Interviewer: The target is a Thalassospira protein containing a cyclic-phosphate processing receiver domain, and the binder is an antibody Fv.

The target sequence, possibly a single domain, is: MTYSLFIDDERFPVDDKAIIVRSVEAAIAYVRENGAPRHVSFDNDLGPGKREGWEFARWLVEYDLDLRRLPEDFTFSVHSQNCVRGPYIEGTLNRYLCDRQSDFTD

The starting binder is: VH: QVQLVQSGAEVKKPGASVKVSCKASGYFFDIYDLHWVRQAPGQGLEWMGYIDPFEGKSEYNQKFKDRVTMTRDTSTSTVYMELSSLRSEDTAVYYCARLRYSLNSIDYWGQGTLVTVSS VL: DVVMTQSPLSLPVTLGQPASISCRSSQSLLDEFGDNSLHWFQQRPGQSPRRLIYKASERASGVPDRFSGSGSGTDFTLKISRVEAEDVGVYYCSQNLQNRPTFGGGTKVEIK

Co-folded model of the target and the binder:
């Protein structure tokens, strides 16, 4: 029911209980089947020719847009070394979640 | 509410260039790809390409690859499509359109910009 | 590129009667999640296109329930159960399987 998701093509999370997905497609499929994660830890670079973690971040925003499917206490972290797309993931999710939080406090 | 507001109609001579703007509002501009689609008078819809507004990276239909450039200005939430070496067959209404990633579908279209190429 | 073929190209209909538009793709539009990347757009005279149906069968917000989409893989249908005067326009099917959309040739719906 409640779970943390770790998206990375090779590495392992510090949290042994996090669900590991090795691609954007696997991440999307897992969320569709199992519902919203409470936490997501993002890598961006998931292998040559593969979809990147920032695409999954974009998908999560859209997943939450209409029905607020992500929990109110949803959090994320970025473990990517990509100096362009790591900040993209952080900026996108922080802006969205900040805007969403104002809807909840009133 | 999502809005895509395009620049006004233009009349150009063959060989000139045109630059059409598309200003986005009502959503986080840099999240969504913007596509350009044109429609010649009495004709159907023809895809020209898209831009990822975060990095400014674009992909173009091979037909237009040597003549089209798409750019963006994140500070104004605006995408631009420039078509060079205009010909009379480039007379069309040019639309910008937002892609909803999770749906694989365009969900909003701009109002269109008529570009007329005549001697 | 994926070729989209619509029929008919012109569809005169009587008010209150059903209308049916066919769309065929040159390859399967099923994605890795089992969703069909096939969409329908309506373009009323003098207006920009607007979303009608996405993923073959899902009505966009604000679209009347007289519009329905069906089909899978390569063969798709848009139906209007009872045509109204406001339904006049051109209908396009579109695919976007690889973020490179292509469109059918359009079907012009007219009141006869």

What is the site like?

Designer: It is mostly helical and highly charged. Target R32, R51, R58, R85 and R95 mix with acidic E25, E55, E62 and D66, while W59, Y88 and Y96 offer aromatic surfaces. Antibody numbering is sequential along VH and VL. However plausible, the structures and binding effects here are computed, not measured.

Interviewer: The first design is VH F28->I + VH Y32->S + VL E32->I. What happens?

Designer: VH F28 lies against target R95, Y96 and D99, and VH Y32 against E62. VL E32 forms a salt bridge with target R51 but sits near the like-charged E25. Predicted binding is weaker than for the start, which remains the incumbent. VH I28 keeps only Y96, VH S32 hardly reaches E62, and the R51 bridge disappears. Any of these losses could contribute.

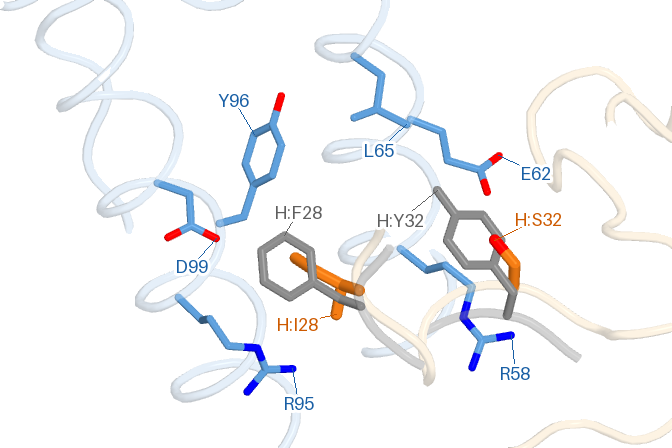
VH F28->I + VH Y32->S near target E62, R95, Y96 and D99, with old side chains gray, new ones orange and target residues blue. Only one of the repeated predictions is pictured each time, with dashes for its possible hydrogen bonds; the text goes by what most predictions agree on, which may be fewer bonds.

Interviewer: What about VH D30->T?

Designer: This CDR-H1 aspartate pairs with target R95. The replacement is predicted to weaken binding. Threonine finds no lasting contact, suggesting that the negative charge matters.

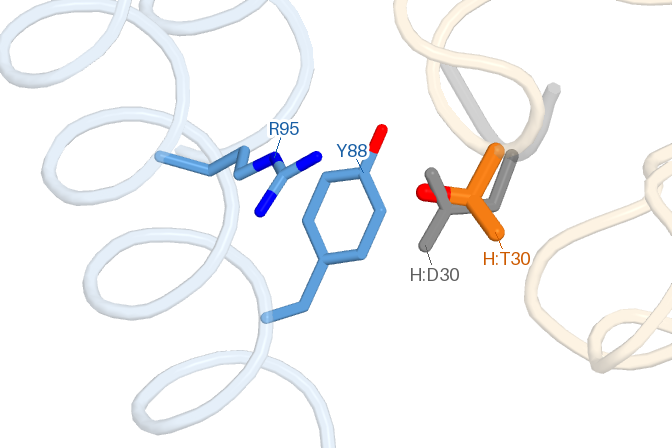
VH D30->T with target Y88 and R95.

Interviewer: And VH S102->T?

Designer: The serine, in CDR-H3, hydrogen-bonds to target E62 through both backbone and side chain. Predicted affinity decreases. Threonine keeps those bonds and adds contact with target W59, but VH Y101 stops resting on target R58. The extra methyl may disturb its neighbor.

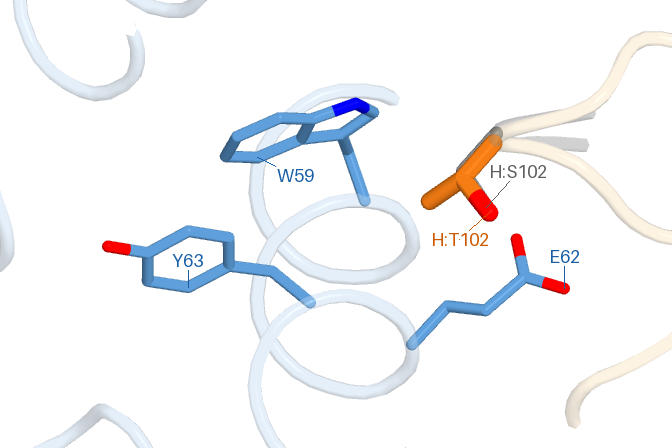
VH S102->T with target W59, E62 and Y63.

Interviewer: How does VH Y101->I fare?

Designer: The tyrosine hydrogen-bonds to target R51 and E55, nestles against E55, R58 and W59, and bonds to E62 through its backbone. The replacement is predicted to be deleterious. Isoleucine retains only the R58 contact and the backbone bond, and VH I31 loses its packing against R58. A short aliphatic group probably cannot stand in for the ring and hydroxyl.

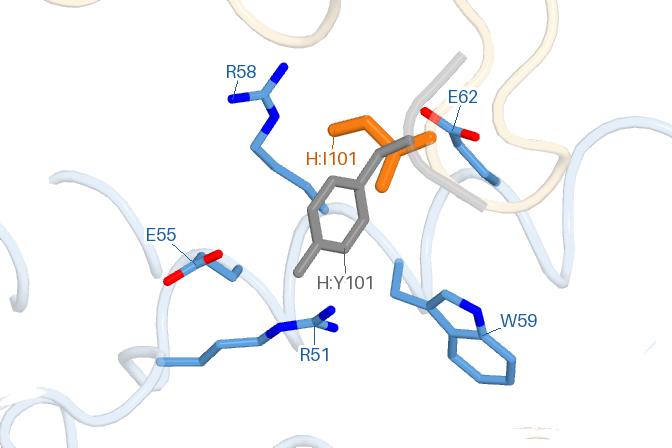
VH Y101->I with target R51, E55, R58, W59 and E62.

Interviewer: What does VH D52->E do?

Designer: This CDR-H2 aspartate forms a salt bridge with target R85. Predicted binding is stronger, and the design becomes the incumbent. Glutamate keeps the bridge and reaches target W54, while the VH D30 backbone gains a hydrogen bond to target Y88. The added methylene seems to provide reach without sacrificing charge.

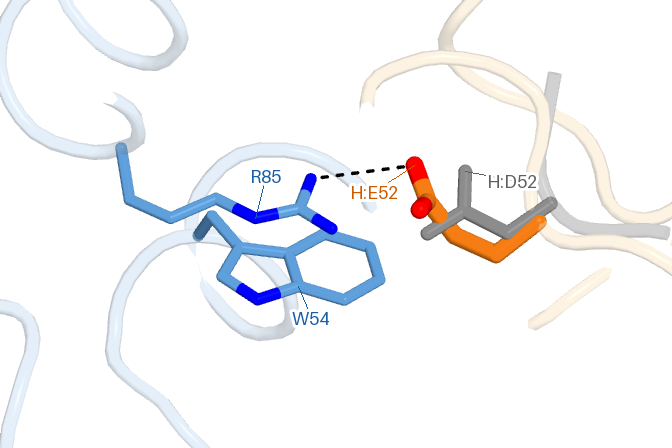
VH D52->E with target W54 and R85.

Interviewer: What comes of VH I31->V + VH D33->N + VL D35->E?

Designer: VH I31 touches target R58 and T92, VH D33 pairs with R58, and VL D35 with target R32. Predicted affinity decreases sharply. Valine keeps a backbone bond to R58 but now leans on target V61, asparagine offers R58 only a hydrogen bond, and glutamate preserves the R32 bridge. CDR-H3 also loses packing. Removing the charge beside R58 is a plausible cause, though it is not isolated.

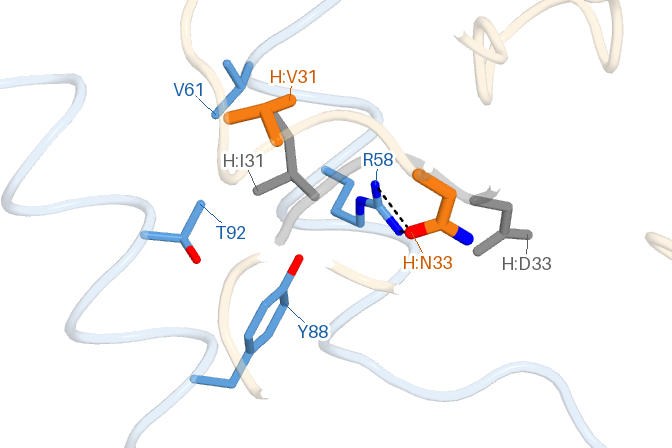
VH I31->V + VH D33->N with target R58, V61, Y88 and T92.

Interviewer: And VH F28->I by itself?

Designer: The ring spans target R95, Y96 and D99. This replacement is predicted to be beneficial and joins VH E52 in the incumbent. Isoleucine holds R95 and Y96 and gives up D99, which does not readily explain the gain. The first design's setback may therefore stem from its other replacements, although it also lacks VH E52.

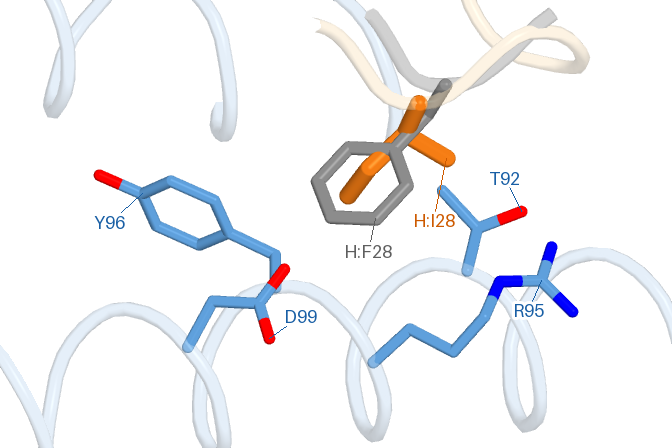
VH F28->I with target T92, R95, Y96 and D99.

Interviewer: What about VH D30->E + VH F54->Y + VH L103->G?

Designer: VH D30 engages target R95 and Y88, VH F54 rests on target V84 and Y88, and VH L103 only grazes target E62. Predicted affinity increases, so all three enter the incumbent. Glutamate keeps its partners and adds a backbone bond to target R58. Tyrosine adds a hydrogen bond to the V84 backbone, and glycine has no stable contact.

Elsewhere, VH E52 gains a bridge to R58, and VL F33 gains contact with target R51 and a backbone bond to R32, while VH S102 retains only its backbone bond to E62. The new polar contacts may outweigh the losses, but no single replacement can take the credit.

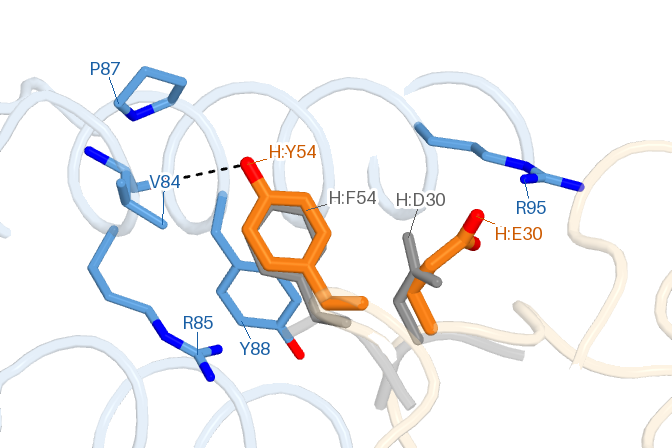
VH F54->Y + VH D30->E with target V84, R85, Y88 and R95.

Interviewer: How does VH I28->V + VH R100->L + VL F33->L compare?

Designer: VH I28 touches target R95 and Y96, VH R100 bridges to target E62 and D66, and VL F33 contacts target E25, I28, R32 and R51. Predicted binding is much weaker. Valine loses Y96, VH L100 loses the salt bridges, and VL L33 loses R32 and R51. The VH E52 bridge to target R58 also goes. Lost charge pairing and reduced packing could both contribute.

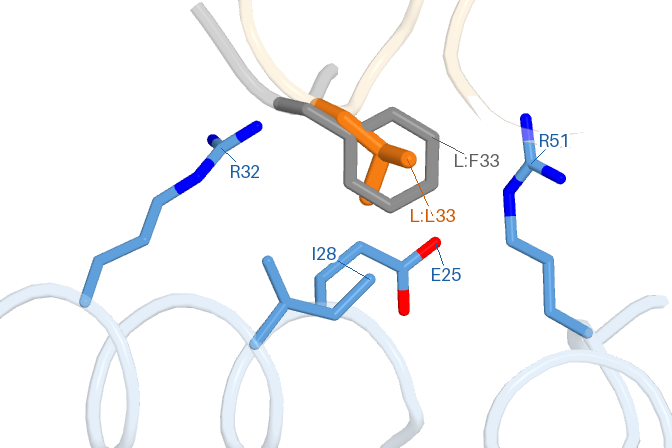
VL F33->L with target E25, I28, R32 and R51.

Interviewer: And VH I28->V + VH D33->F + VH Y101->W?

Designer: In the incumbent, these positions meet target R95 and Y96, target R58, and the patch around target E55, respectively. The combination is predicted to weaken binding greatly. Valine again loses Y96. Phenylalanine lies against target W54 and R58, and tryptophan reaches target V24 and I28 but drops the R51 hydrogen bond. Neither VH 33 nor VH 52 now bridges to R58, and the added nonpolar contact probably cannot compensate.

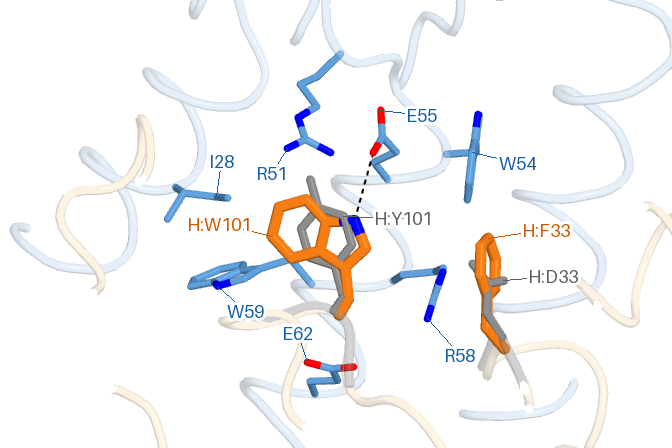
VH Y101->W + VH D33->F with target I28, R51, W54, E55 and R58.

Interviewer: What happens with the reversal, VH I28->F?

Designer: Isoleucine sits against target R95 and Y96. Restoring phenylalanine is predicted to be strongly deleterious. Yet the ring regains target D99, and VH I31 regains packing against target R58, so the contacts leave this unexplained. Both direct comparisons nevertheless favor isoleucine.

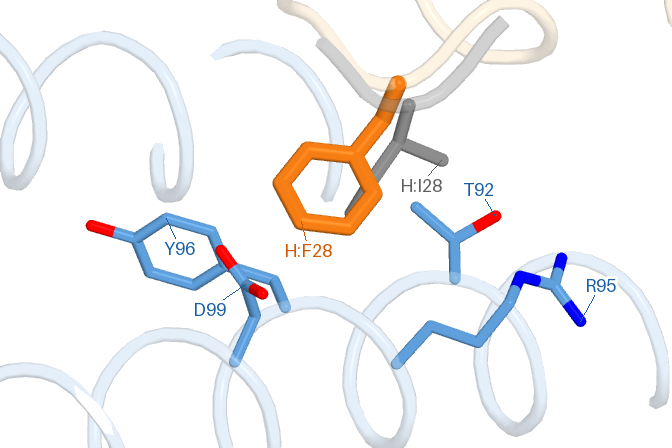
VH I28->F with target T92, R95, Y96 and D99.

Interviewer: What of VH E30->D + VH Y32->L + VH D33->N?

Designer: VH E30 and D33 pair with target R95 and R58, respectively, and VH Y32 touches target E62. Predicted affinity decreases steeply. No reliable bound arrangement emerges, so the new contacts are unknown. Every design that removes the VH D33 charge fares poorly, but always with other replacements present.

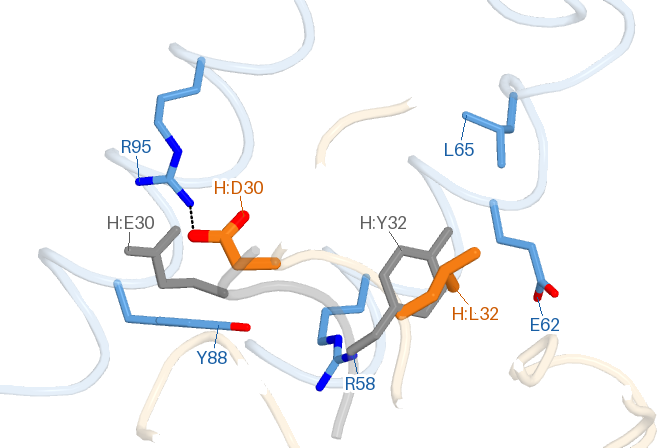
VH E30->D + VH Y32->L with target R58, E62, Y88 and R95.

Interviewer: How about VH R100->Y?

Designer: The arginine forms salt bridges with target E62 and D66. Predicted binding is far weaker. Tyrosine touches both and hydrogen-bonds to D66, while CDR-H1 contacts shift and VH E30 loses its backbone bonds. This acidic patch appears to need a positive partner, which also fits the earlier leucine design.

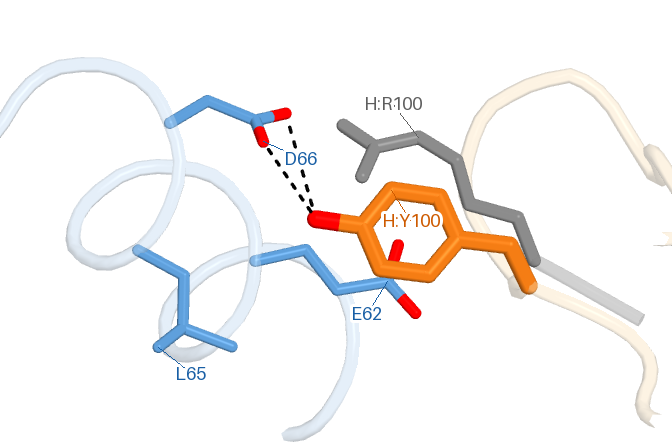
VH R100->Y with target E62, L65 and D66.

Interviewer: What does VH E55->Y do?

Designer: This CDR-H2 glutamate touches target V84 and pairs with R85. The replacement is predicted to weaken binding substantially. Tyrosine bonds to the V84 backbone and reaches target Y88, but R85 loses its bridges to both VH 55 and VH E52, and the VH E30 backbone bonds go too. Leaving R85 without those acids is the likely cost.

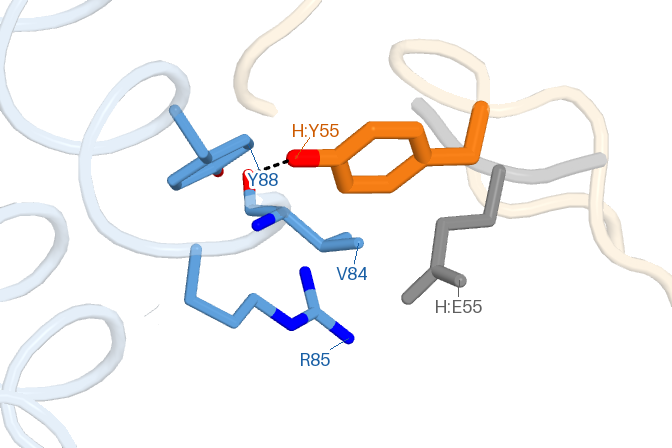
VH E55->Y with target V84, R85 and Y88.

Interviewer: And VH Y101->R?

Designer: The ring lies against target E55, R58 and W59, with hydrogen bonds to R51 and E55. Predicted affinity decreases greatly, and the binder's placement is too uncertain to assign contacts. Arginine might be repelled by target R51 and R58, besides lacking the aromatic ring.

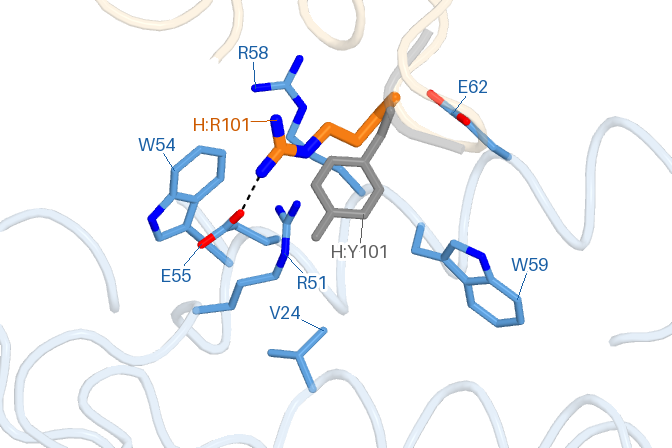
VH Y101->R with target R51, E55, R58, W59 and E62.

Interviewer: What about VH Y54->S?

Designer: The tyrosine covers target V84 and Y88 and bonds to the V84 backbone. Serine is predicted to be highly deleterious. The complex cannot be modelled with confidence, but serine is presumably too short to fill the space that either phenylalanine or tyrosine occupies.

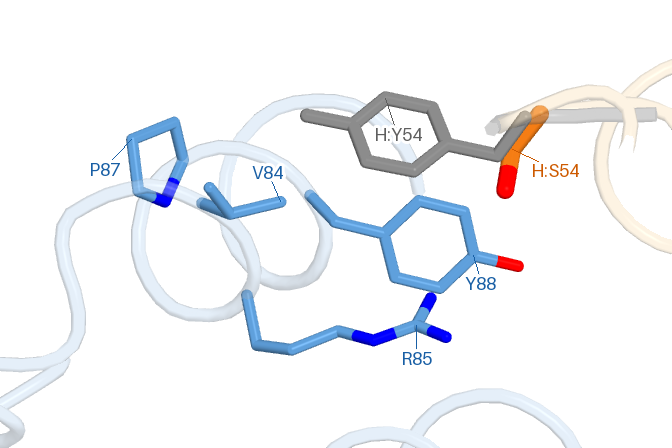
VH Y54->S with target V84, R85, P87 and Y88.

Interviewer: Which design is best overall?

Designer: The incumbent carrying VH F28->I + VH D30->E + VH D52->E + VH F54->Y + VH L103->G, with VL unchanged. Its predicted binding is much stronger than the start's, and its interface is modelled with confidence.

Its sequence is: VH: QVQLVQSGAEVKKPGASVKVSCKASGYIFEIYDLHWVRQAPGQGLEWMGYIEPYEGKSEYNQKFKDRVTMTRDTSTSTVYMELSSLRSEDTAVYYCARLRYSGNSIDYWGQGTLVTVSS VL: DVVMTQSPLSLPVTLGQPASISCRSSQSLLDEFGDNSLHWFQQRPGQSPRRLIYKASERASGVPDRFSGSGSGTDFTLKISRVEAEDVGVYYCSQNLQNRPTFGGGTKVEIK

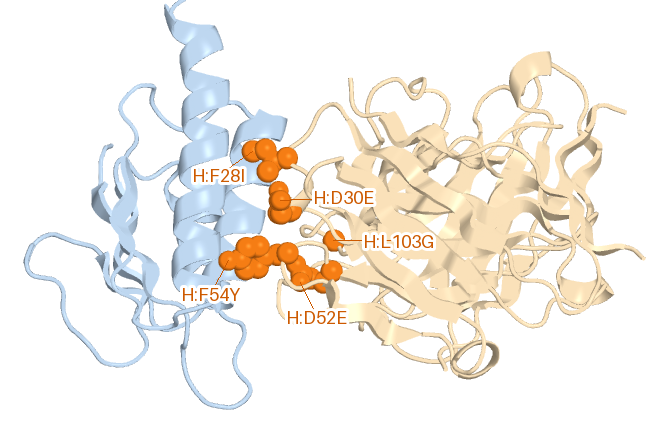
The whole final complex, with the target pale blue, the binder pale orange and side chains that differ from the start as orange spheres.

Interviewer: So what does this target want from a binder?

Designer: The predictions favor matched charges: acids at VH 30, 33, 52 and 55 facing target R95, R58 and R85, with the longer glutamate at VH 52, and arginine at VH 100 facing target E62 and D66. They also favor tyrosine at VH 101 for combined packing and hydrogen bonding, an aromatic ring at VH 54, isoleucine over phenylalanine at VH 28, and serine over threonine at VH 102. Support for VH D33 and for the ring of VL F33 comes only from combined replacements.

They argue against shrinking the interface tyrosines, putting a positive charge at VH 101, or trading a salt bridge for a neutral side chain, even one that touches more of the target.